The target is a type VI secretion protein from Alcaligenaceae, possibly just one domain of it.

Target sequence: MKQPVRISFVFLFAALAACTSAPSPQAADALQQVRDEYAASQFGAVARTVATSDALATAPTPMRVEALKLQAFSYCVIGYRQLCEDSFARILQLQPSFELAPNETGHPQWGPAFRSAKAAQVH

Starting nanobody binder, numbered sequentially like the target: QVQLQESGGGLVQAGGSLRLSCAASGRIEDFGQMGWYRQAPGKERELVATISRTGGIYYADSVRGRFTIARDNAKNTVYLQMNSLNPEDTAVYYCNALKRRGDLISIEFYWGQGTQVTVSS

Computed backbone of the complex, before any changes:
């Protein structure tokens, strides 16, 4: 009956670099494509790029929210009100505190659509 | 403050033409998009046409092939040529301009006062 030697292993784990929020180059490029498509009045292309980009689907929340906002704006102005509201609802799922900017809220199509999505929001 | 001033509305017979103009108080190159919306009685205001700074154009399906949007930077004006008008085109037409703010995530927009277009059968 003899006590064992205590061996303390100090493993120095390298800190994971996962604390950075820097976006992938692919996510940055996809968001820039969405911005460019919207700026060129290519509203169908905006909606398609946001719906089909794997890079945006895994992007940091701020980038995903911007892409979905431009998708909502595009759906609303081309007359797809329900798809517009659905895009806003997805924003509110990602970021429940999301608000349109003061200079955006008065728009006759996406202003009412956002208010409808906000009113349907489950807290 | 940016001001948009519409002109060229009026009464026209079906099959006729009108040209709407929208003069801006600022340089129109500073806007990412300019365009036209319309609101018929009892209906929501809807997009008719846009033209971007880069030359991208959108037309609503109901006006494609009949309406033409153009911008004239020298005159600081956006035009909507409306041909083959029918009574369903009767509405108040609003000029619209969009400017991206420096933060890239917000869009500033401006409206004209509206001009009445009435198409009689």
């Amino acid at each position: 009956m003899k006590q064992p030697v205590r061996i303390s292993f100090v493993f120095l784990f390298a800190a994971l670099a996962a604390c950075t929020s820097a976006p992938s180059p692919q996510a940055a490029d996809a968001l820039q494509q969405v911005r460019d498509e919207y700026a060129a009045s290519q509203f169908g292309a905006v909606a398609r790029t946001v719906a089909t980009s794997d890079a945006l689907a895994t992007a940091p929340t701020p980038m995903r929210v911007e892409a979905l906002k431009l998708q909502a704006f595009s759906y609303c102005v081309i007359g797809y009100r329900q798809l517009c509201e659905d895009s806003f609802a997805r924003i509110l799922q990602l970021q429940p505190s999301f608000e349109l900017a003061p200079n955006e809220t008065g728009h006759p199509q996406w202003g009412p659509a956002f208010r409808s999505a906000k009113a349907a929001q489950v807290h | 403050q940016v001001q948009l001033q519409e002109s060229g509305g009026g009464l026209v017979q079906a099959g006729g033409s009108l040209r709407l103009s929208c003069a801006a108080s600022g340089r129109i190159e500073d806007f990412g998009q300019m365009g036209w919306y319309r609101q018929a009685p009892g209906k929501e205001r809807e997009l008719v046409a846009t033209i971007s700074r880069t030359g991208g154009i959108y037309y609503a399906d109901s006006v494609r092939g009949r309406f033409t949007i153009a911008r004239d930077n020298a005159k600081n004006t956006v035009y909507l040529q409306m041909n083959s008008l029918n009574p369903e085109d009767t509405a108040v037409y609003y000029c619209n301009a969009l400017k991206r703010r420096g933060d890239l995530i917000s869009i500033e927009f401006y409206w004209g006062q509206g001009t009445q277009v009435t198409v009689s059968s």

All structures and outcomes described here are computed predictions, and none is an experimental measurement.

The first trial makes T54N in the binder's CDR2, where the threonine only grazes target A40. No change in binding is predicted, and the starting design remains the parent, the best design so far and the base for the next mutation. The asparagine has no lasting contact with the target, so this position probably contributes little with either small polar residue.

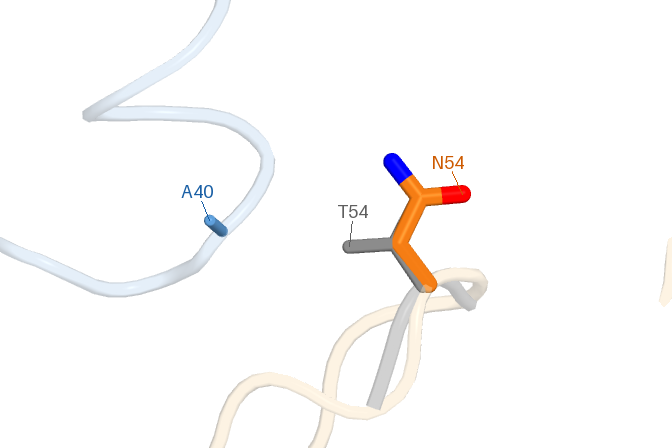
T54N near target A40, with the old side chain in gray, the new one in orange and target residues in blue. Only one of the repeated predictions is pictured each time, with dashes for its possible hydrogen bonds; only those that persist from model to model count as bonds in the text.

Y58H replaces a CDR2 tyrosine that rests against target F43 and I78. The mutation is predicted to impair binding severely and is dropped. The variant cannot be placed on the target with confidence, so its contacts are unknown. Histidine keeps a ring, but a smaller and more polar one, which may be a poor cover for two hydrophobic side chains.

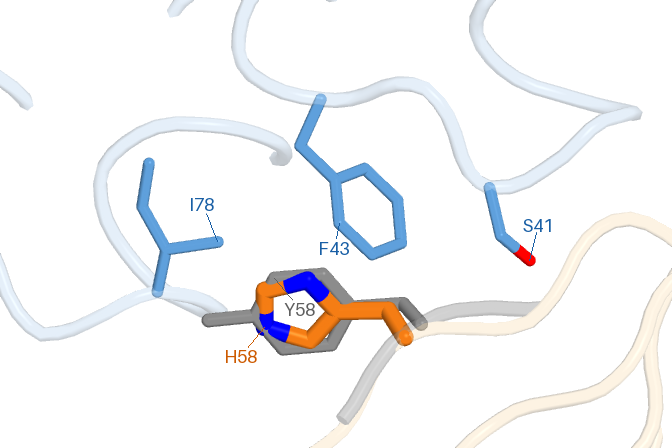
Y58H with target S41, F43 and I78.

Also in CDR2, S52Q lengthens a serine that sits against target A40. This variant is expected to be a much weaker binder, and the parent stays. No reliable arrangement of the complex emerges. One plausible reading is that the loop lies too close to the target here to accommodate glutamine.

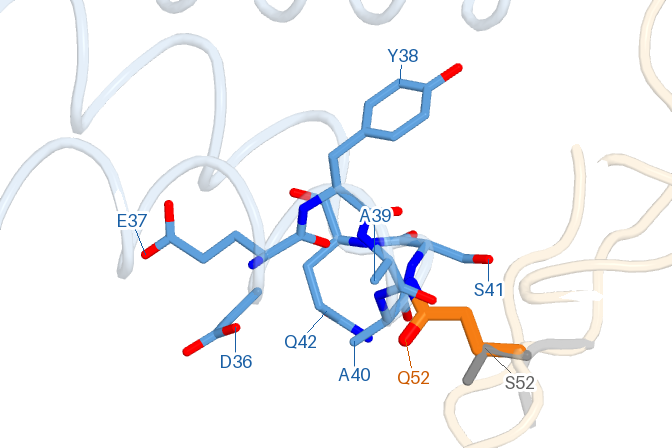
S52Q laid onto the parent's pose, with target residues D36 through Q42.

In CDR1, G32R puts an arginine in place of a glycine that brushes target A39. It is predicted to destabilize the complex and is not kept. The binding geometry becomes uncertain, but a long, charged side chain seems an awkward partner for the small methyl group of alanine.

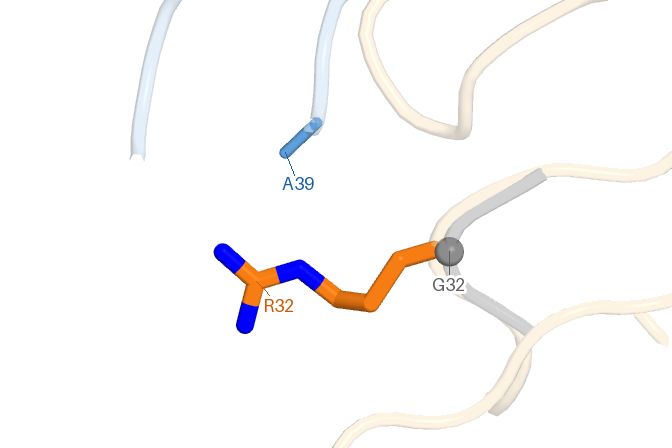
G32R beside target A39.

I107L moves a branch point in CDR3. The isoleucine lies against target Y38 and F73, and its backbone hydrogen-bonds to target N103 and E104. Predicted binding is essentially unchanged, so the parent keeps isoleucine. Leucine retains the F73 contact and the N103 bond and loses those with Y38 and E104, while the backbone of binder L47 gains a hydrogen bond to target Q109. The gains and losses may offset each other, with either aliphatic residue suiting this aromatic surface.

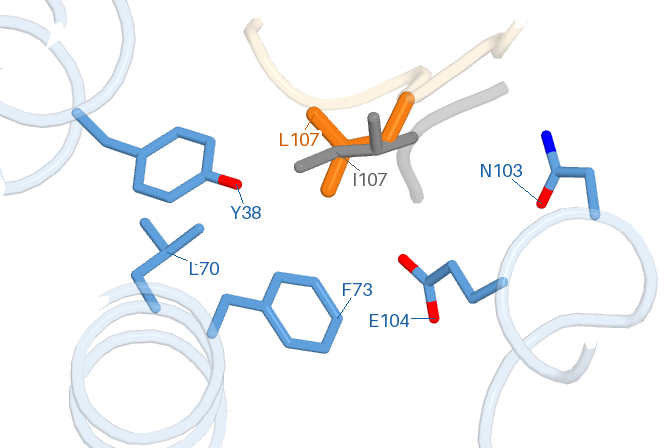
I107L among target Y38, L70, F73, N103 and E104.

Q33M alters a CDR1 glutamine that hydrogen-bonds to the backbone of target Y38. The mutation is expected to hurt badly and is discarded. The model no longer settles on a dependable binding mode. Methionine is similar in length but has no amide, which suggests that the hydrogen bond matters more than simply filling the space.

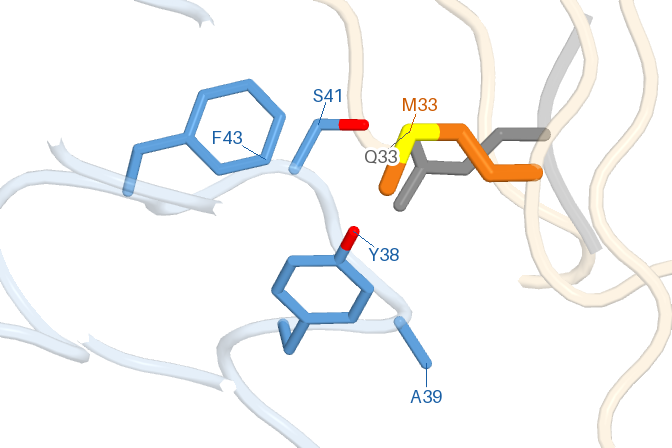
Q33M with target Y38, A39, S41 and F43.

G32T returns to the CDR1 glycine and its faint contact with target A39. A large improvement in binding is predicted, and this variant becomes the parent. The threonine now sits firmly against A39. A compact side chain probably fills a gap that glycine leaves open, without the length and charge of arginine, and its branching may also steady the loop.

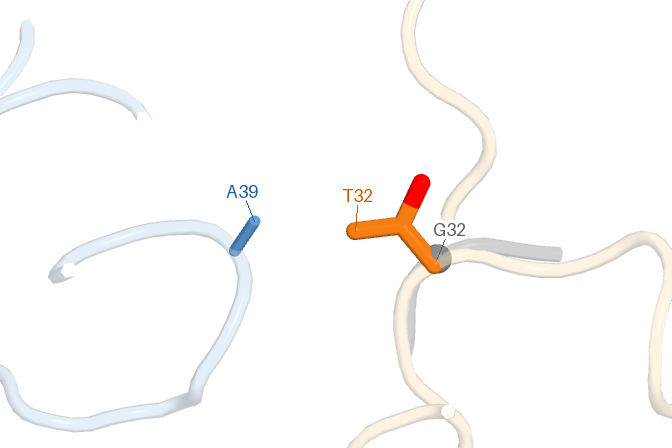
G32T beside target A39.

I57T makes a CDR2 residue smaller and more polar, at a position where isoleucine only skims target A40 and S41. The result is expected to be a weaker binder, so I57 stays. Threonine keeps just a light touch on S41, and binder Y37 gains contact with target P108. These small shifts do not explain the loss.

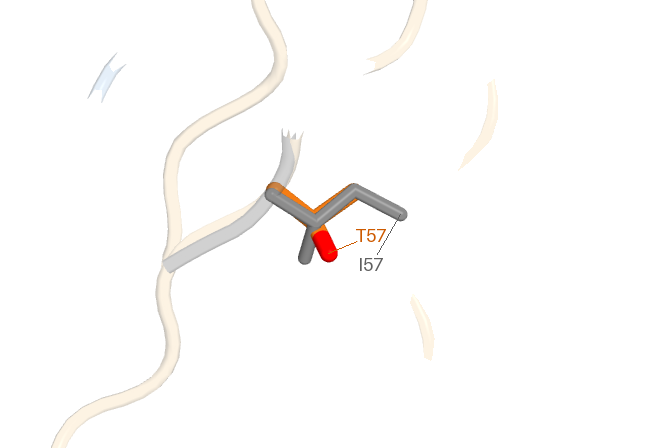
I57T, with no target residue close enough to be drawn.

In CDR3, R101G removes the side chain of an arginine that has no persistent contact with the target. The mutation is predicted to stabilize the complex and is carried forward alongside G32T. Glycine makes no steady contact either, but binder S106 now hydrogen-bonds to target N103 and leans on E104, and binder Y37 meets target P108. The benefit is probably indirect: a more flexible backbone, or one less positive charge, may let the loop settle better.

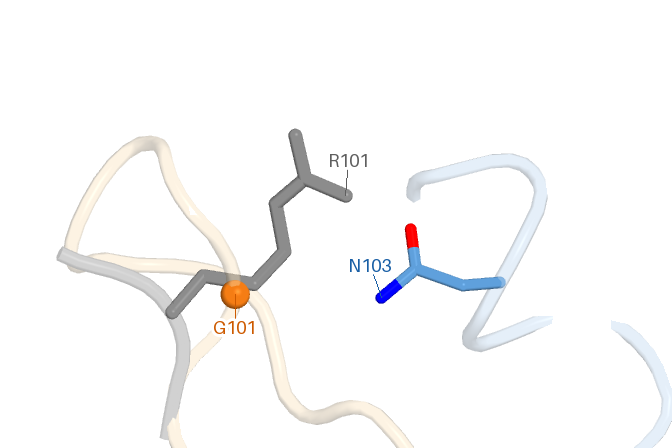
R101G with target N103.

I57P introduces a proline in CDR2, where the parent's isoleucine makes only glancing contact with target A40. It is expected neither to help nor to hurt, and the parent is retained. Proline has no stable contact with the target, so direct contact from this position appears dispensable. Why proline is tolerated when threonine is not remains unclear.

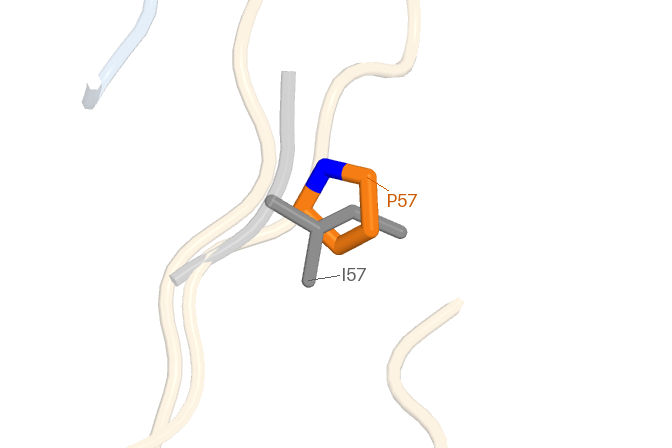
I57P, which has no target residue near enough to show.

Y58M exchanges the CDR2 tyrosine that covers target F43 and I78 for a flexible, nonpolar chain. This is predicted to impair binding and is not adopted. Methionine still reaches both residues, but binder Y37 loses target P108 and binder F109 loses target N103. Hydrophobic contact alone seems insufficient, and the broad, rigid ring may help set how the whole nanobody sits.

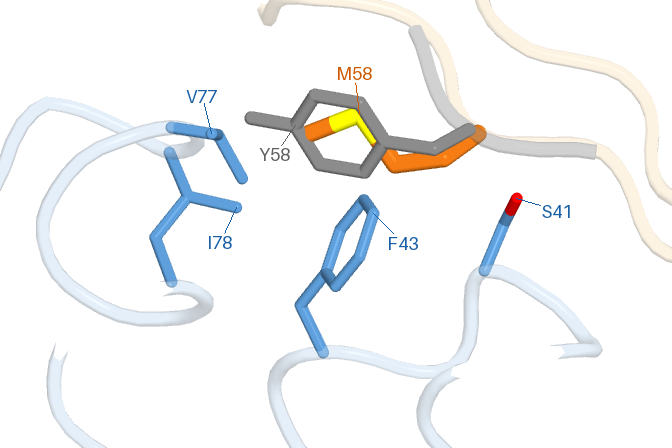
Y58M with target S41, F43, V77 and I78.

F109R changes a CDR3 phenylalanine nestled among target N103, E104, G106, H107 and W110. The prediction is a heavily destabilized complex, and the parent stands. There is no trustworthy structure from which to read new contacts. Although E104 offers an opposite charge, the site probably favors a flat, nonpolar ring next to H107 and W110.

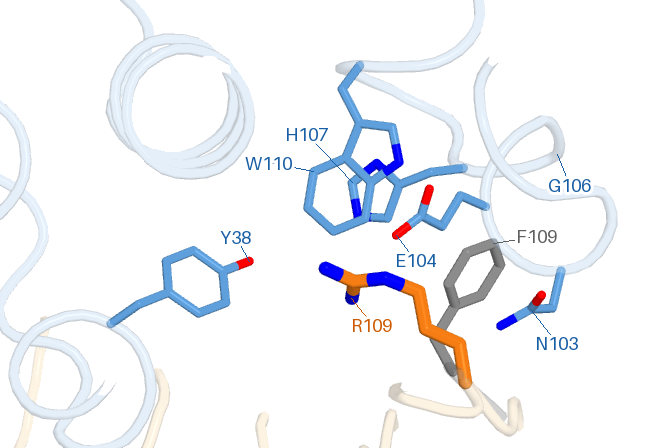
F109R laid onto the parent's pose, with target Y38, N103, E104, G106, H107 and W110.

Y58L places a branched aliphatic residue where the CDR2 tyrosine spans target F43 and I78. A far weaker binder is expected, and tyrosine stays. Leucine reaches F43 but not I78. Binder Q33 picks up F43 as well, while binder Y37 loses its hydrogen bond to target H107 and its contacts with H107 and P108. Leucine may be too short to bridge the patch, shifting the nanobody enough to loosen the framework's hold.

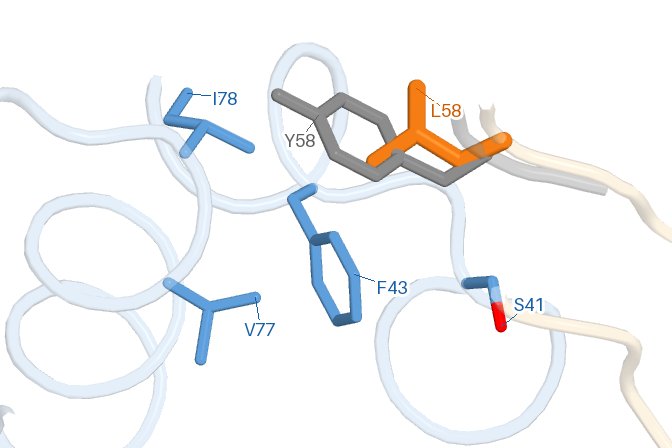
Y58L with target S41, F43, V77 and I78.

R100M replaces a CDR3 arginine that lies close to another positive charge, target R35. The mutation is expected to help, and it joins G32T and R101G in the parent. Methionine settles against target Y38 and A39, binder I105 gains target R35, and binder I107 gains target W110. In exchange, binder S106 gives up its links to target N103 and E104, and binder F109 loses N103. Relief of charge repulsion and new nonpolar contact probably both contribute, though this one mutation cannot separate them.

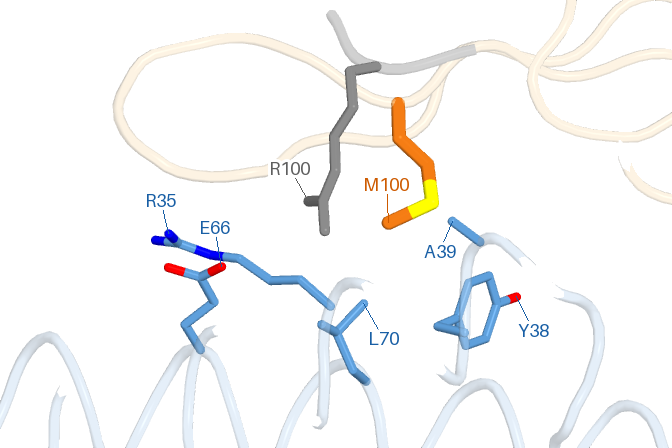
R100M with target R35, Y38, A39, E66 and L70.

Y58S shrinks the CDR2 tyrosine lying over target F43 and I78 to a serine. Binding is predicted to be sharply impaired, and the mutation is set aside. The variant's placement is too uncertain to interpret. Serine keeps a hydroxyl but has neither the reach nor the surface of tyrosine, consistent with the need for a large ring suggested by histidine, methionine and leucine.

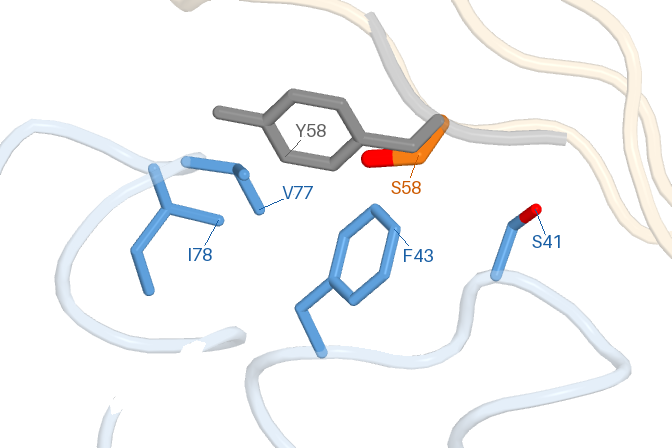
Y58S laid onto the parent's pose, with target S41, F43, V77 and I78.

F109S removes the CDR3 ring that, in the current parent, contacts target E104, G106, H107 and W110. It is predicted to destabilize the complex, so phenylalanine is kept. Serine only grazes N103, H107 and W110. Binder S106 regains target E104, but binder T32 loses target A39, and binder M100 loses both Y38 and A39. Taken with the arginine variant, this suggests that the ring fills its own site and also helps position the binder against the helix carrying Y38 and A39.

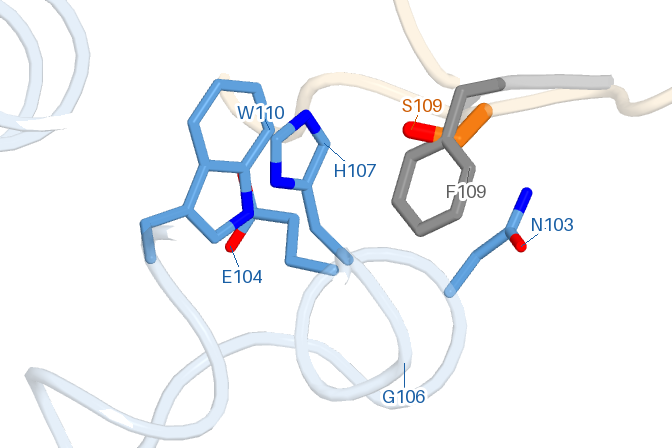
F109S with target N103, E104, G106, H107 and W110.

L104K adds a positive charge to CDR3, where leucine lightly touches target E66. The variant is expected to bind about as well as the parent and does not replace it. Lysine forms no lasting salt bridge or other target contact, while binder I105 loses target R35 and binder E108 loses target N103. The side chain probably faces mostly solvent, where a nearby opposite charge offers little.

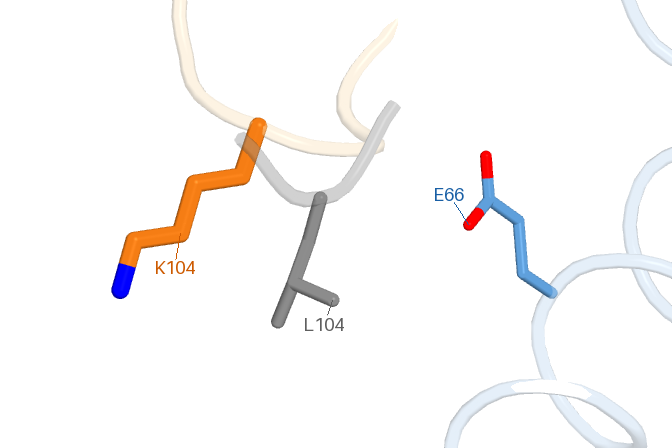
L104K near target E66.

I105V shortens a CDR3 isoleucine that lies against target R35 and E66 and hydrogen-bonds through its backbone to target K69. The predicted effect on binding is neutral, and the parent is unchanged. Valine preserves all of these contacts and adds a backbone hydrogen bond to E66. The extra carbon of isoleucine seems unimportant as long as a branched residue and its backbone stay in place.

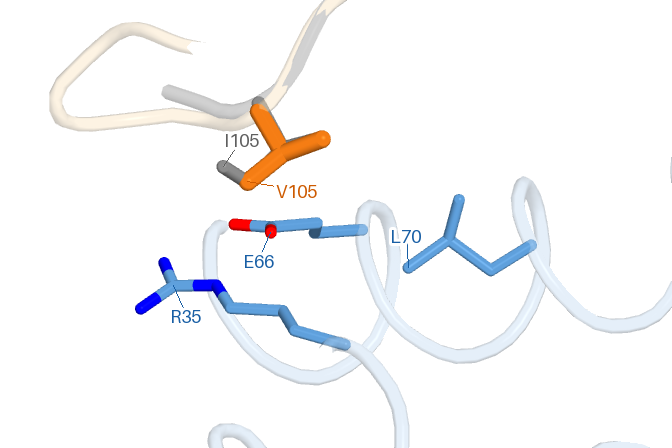
I105V with target R35, E66 and L70.

The best design overall carries G32T/R100M/R101G. It is expected to be a much stronger binder than the starting nanobody, and its interface is modelled with confidence.

Final sequence: QVQLQESGGGLVQAGGSLRLSCAASGRIEDFTQMGWYRQAPGKERELVATISRTGGIYYADSVRGRFTIARDNAKNTVYLQMNSLNPEDTAVYYCNALKMGGDLISIEFYWGQGTQVTVSS

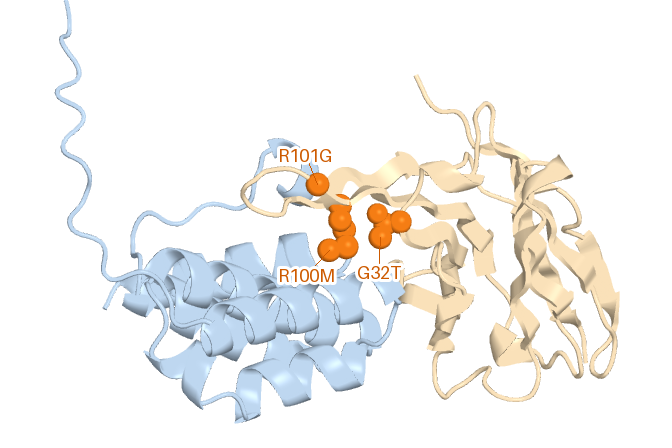
The whole final complex, with the target in pale blue, the binder in pale orange and the side chains that differ from the start as orange spheres.

For this target, the predictions favor two aromatic anchors on the binder: Y58 over target F43 and I78, and F109 against target E104, G106, H107 and W110. Every replacement tried at either position is predicted to impair binding, including the nonpolar ones at 58.

Along the target's Y38 to S41 stretch, they favor closely matched side chains: a compact threonine at binder position 32 against A39, a glutamine at 33 that can hydrogen-bond to the Y38 backbone, a small serine at 52 against A40, and an uncharged methionine at 100 against Y38 and A39. Elsewhere in CDR3, glycine is preferred to arginine at 101. Branched aliphatic residues suit 105 and 107, whose backbones also hydrogen-bond to the target. Positions 54 and 104 tolerate the mutations tried without gain, and 57 accepts proline but not threonine.

The rest of the modelled interface is untested by mutation. Binder Y37, R45 and W111 gather around target P108, with Y37 also hydrogen-bonding to H107. Binder E44 forms a salt bridge with target R81, L47 contacts V77 and Q109, T50 hydrogen-bonds to S41, and E108 lies against N103.

The predictions argue against long side chains at binder positions 32 and 52, loss of the amide at 33, a positive charge facing target R35, and any shrinking or charging of the aromatic anchors.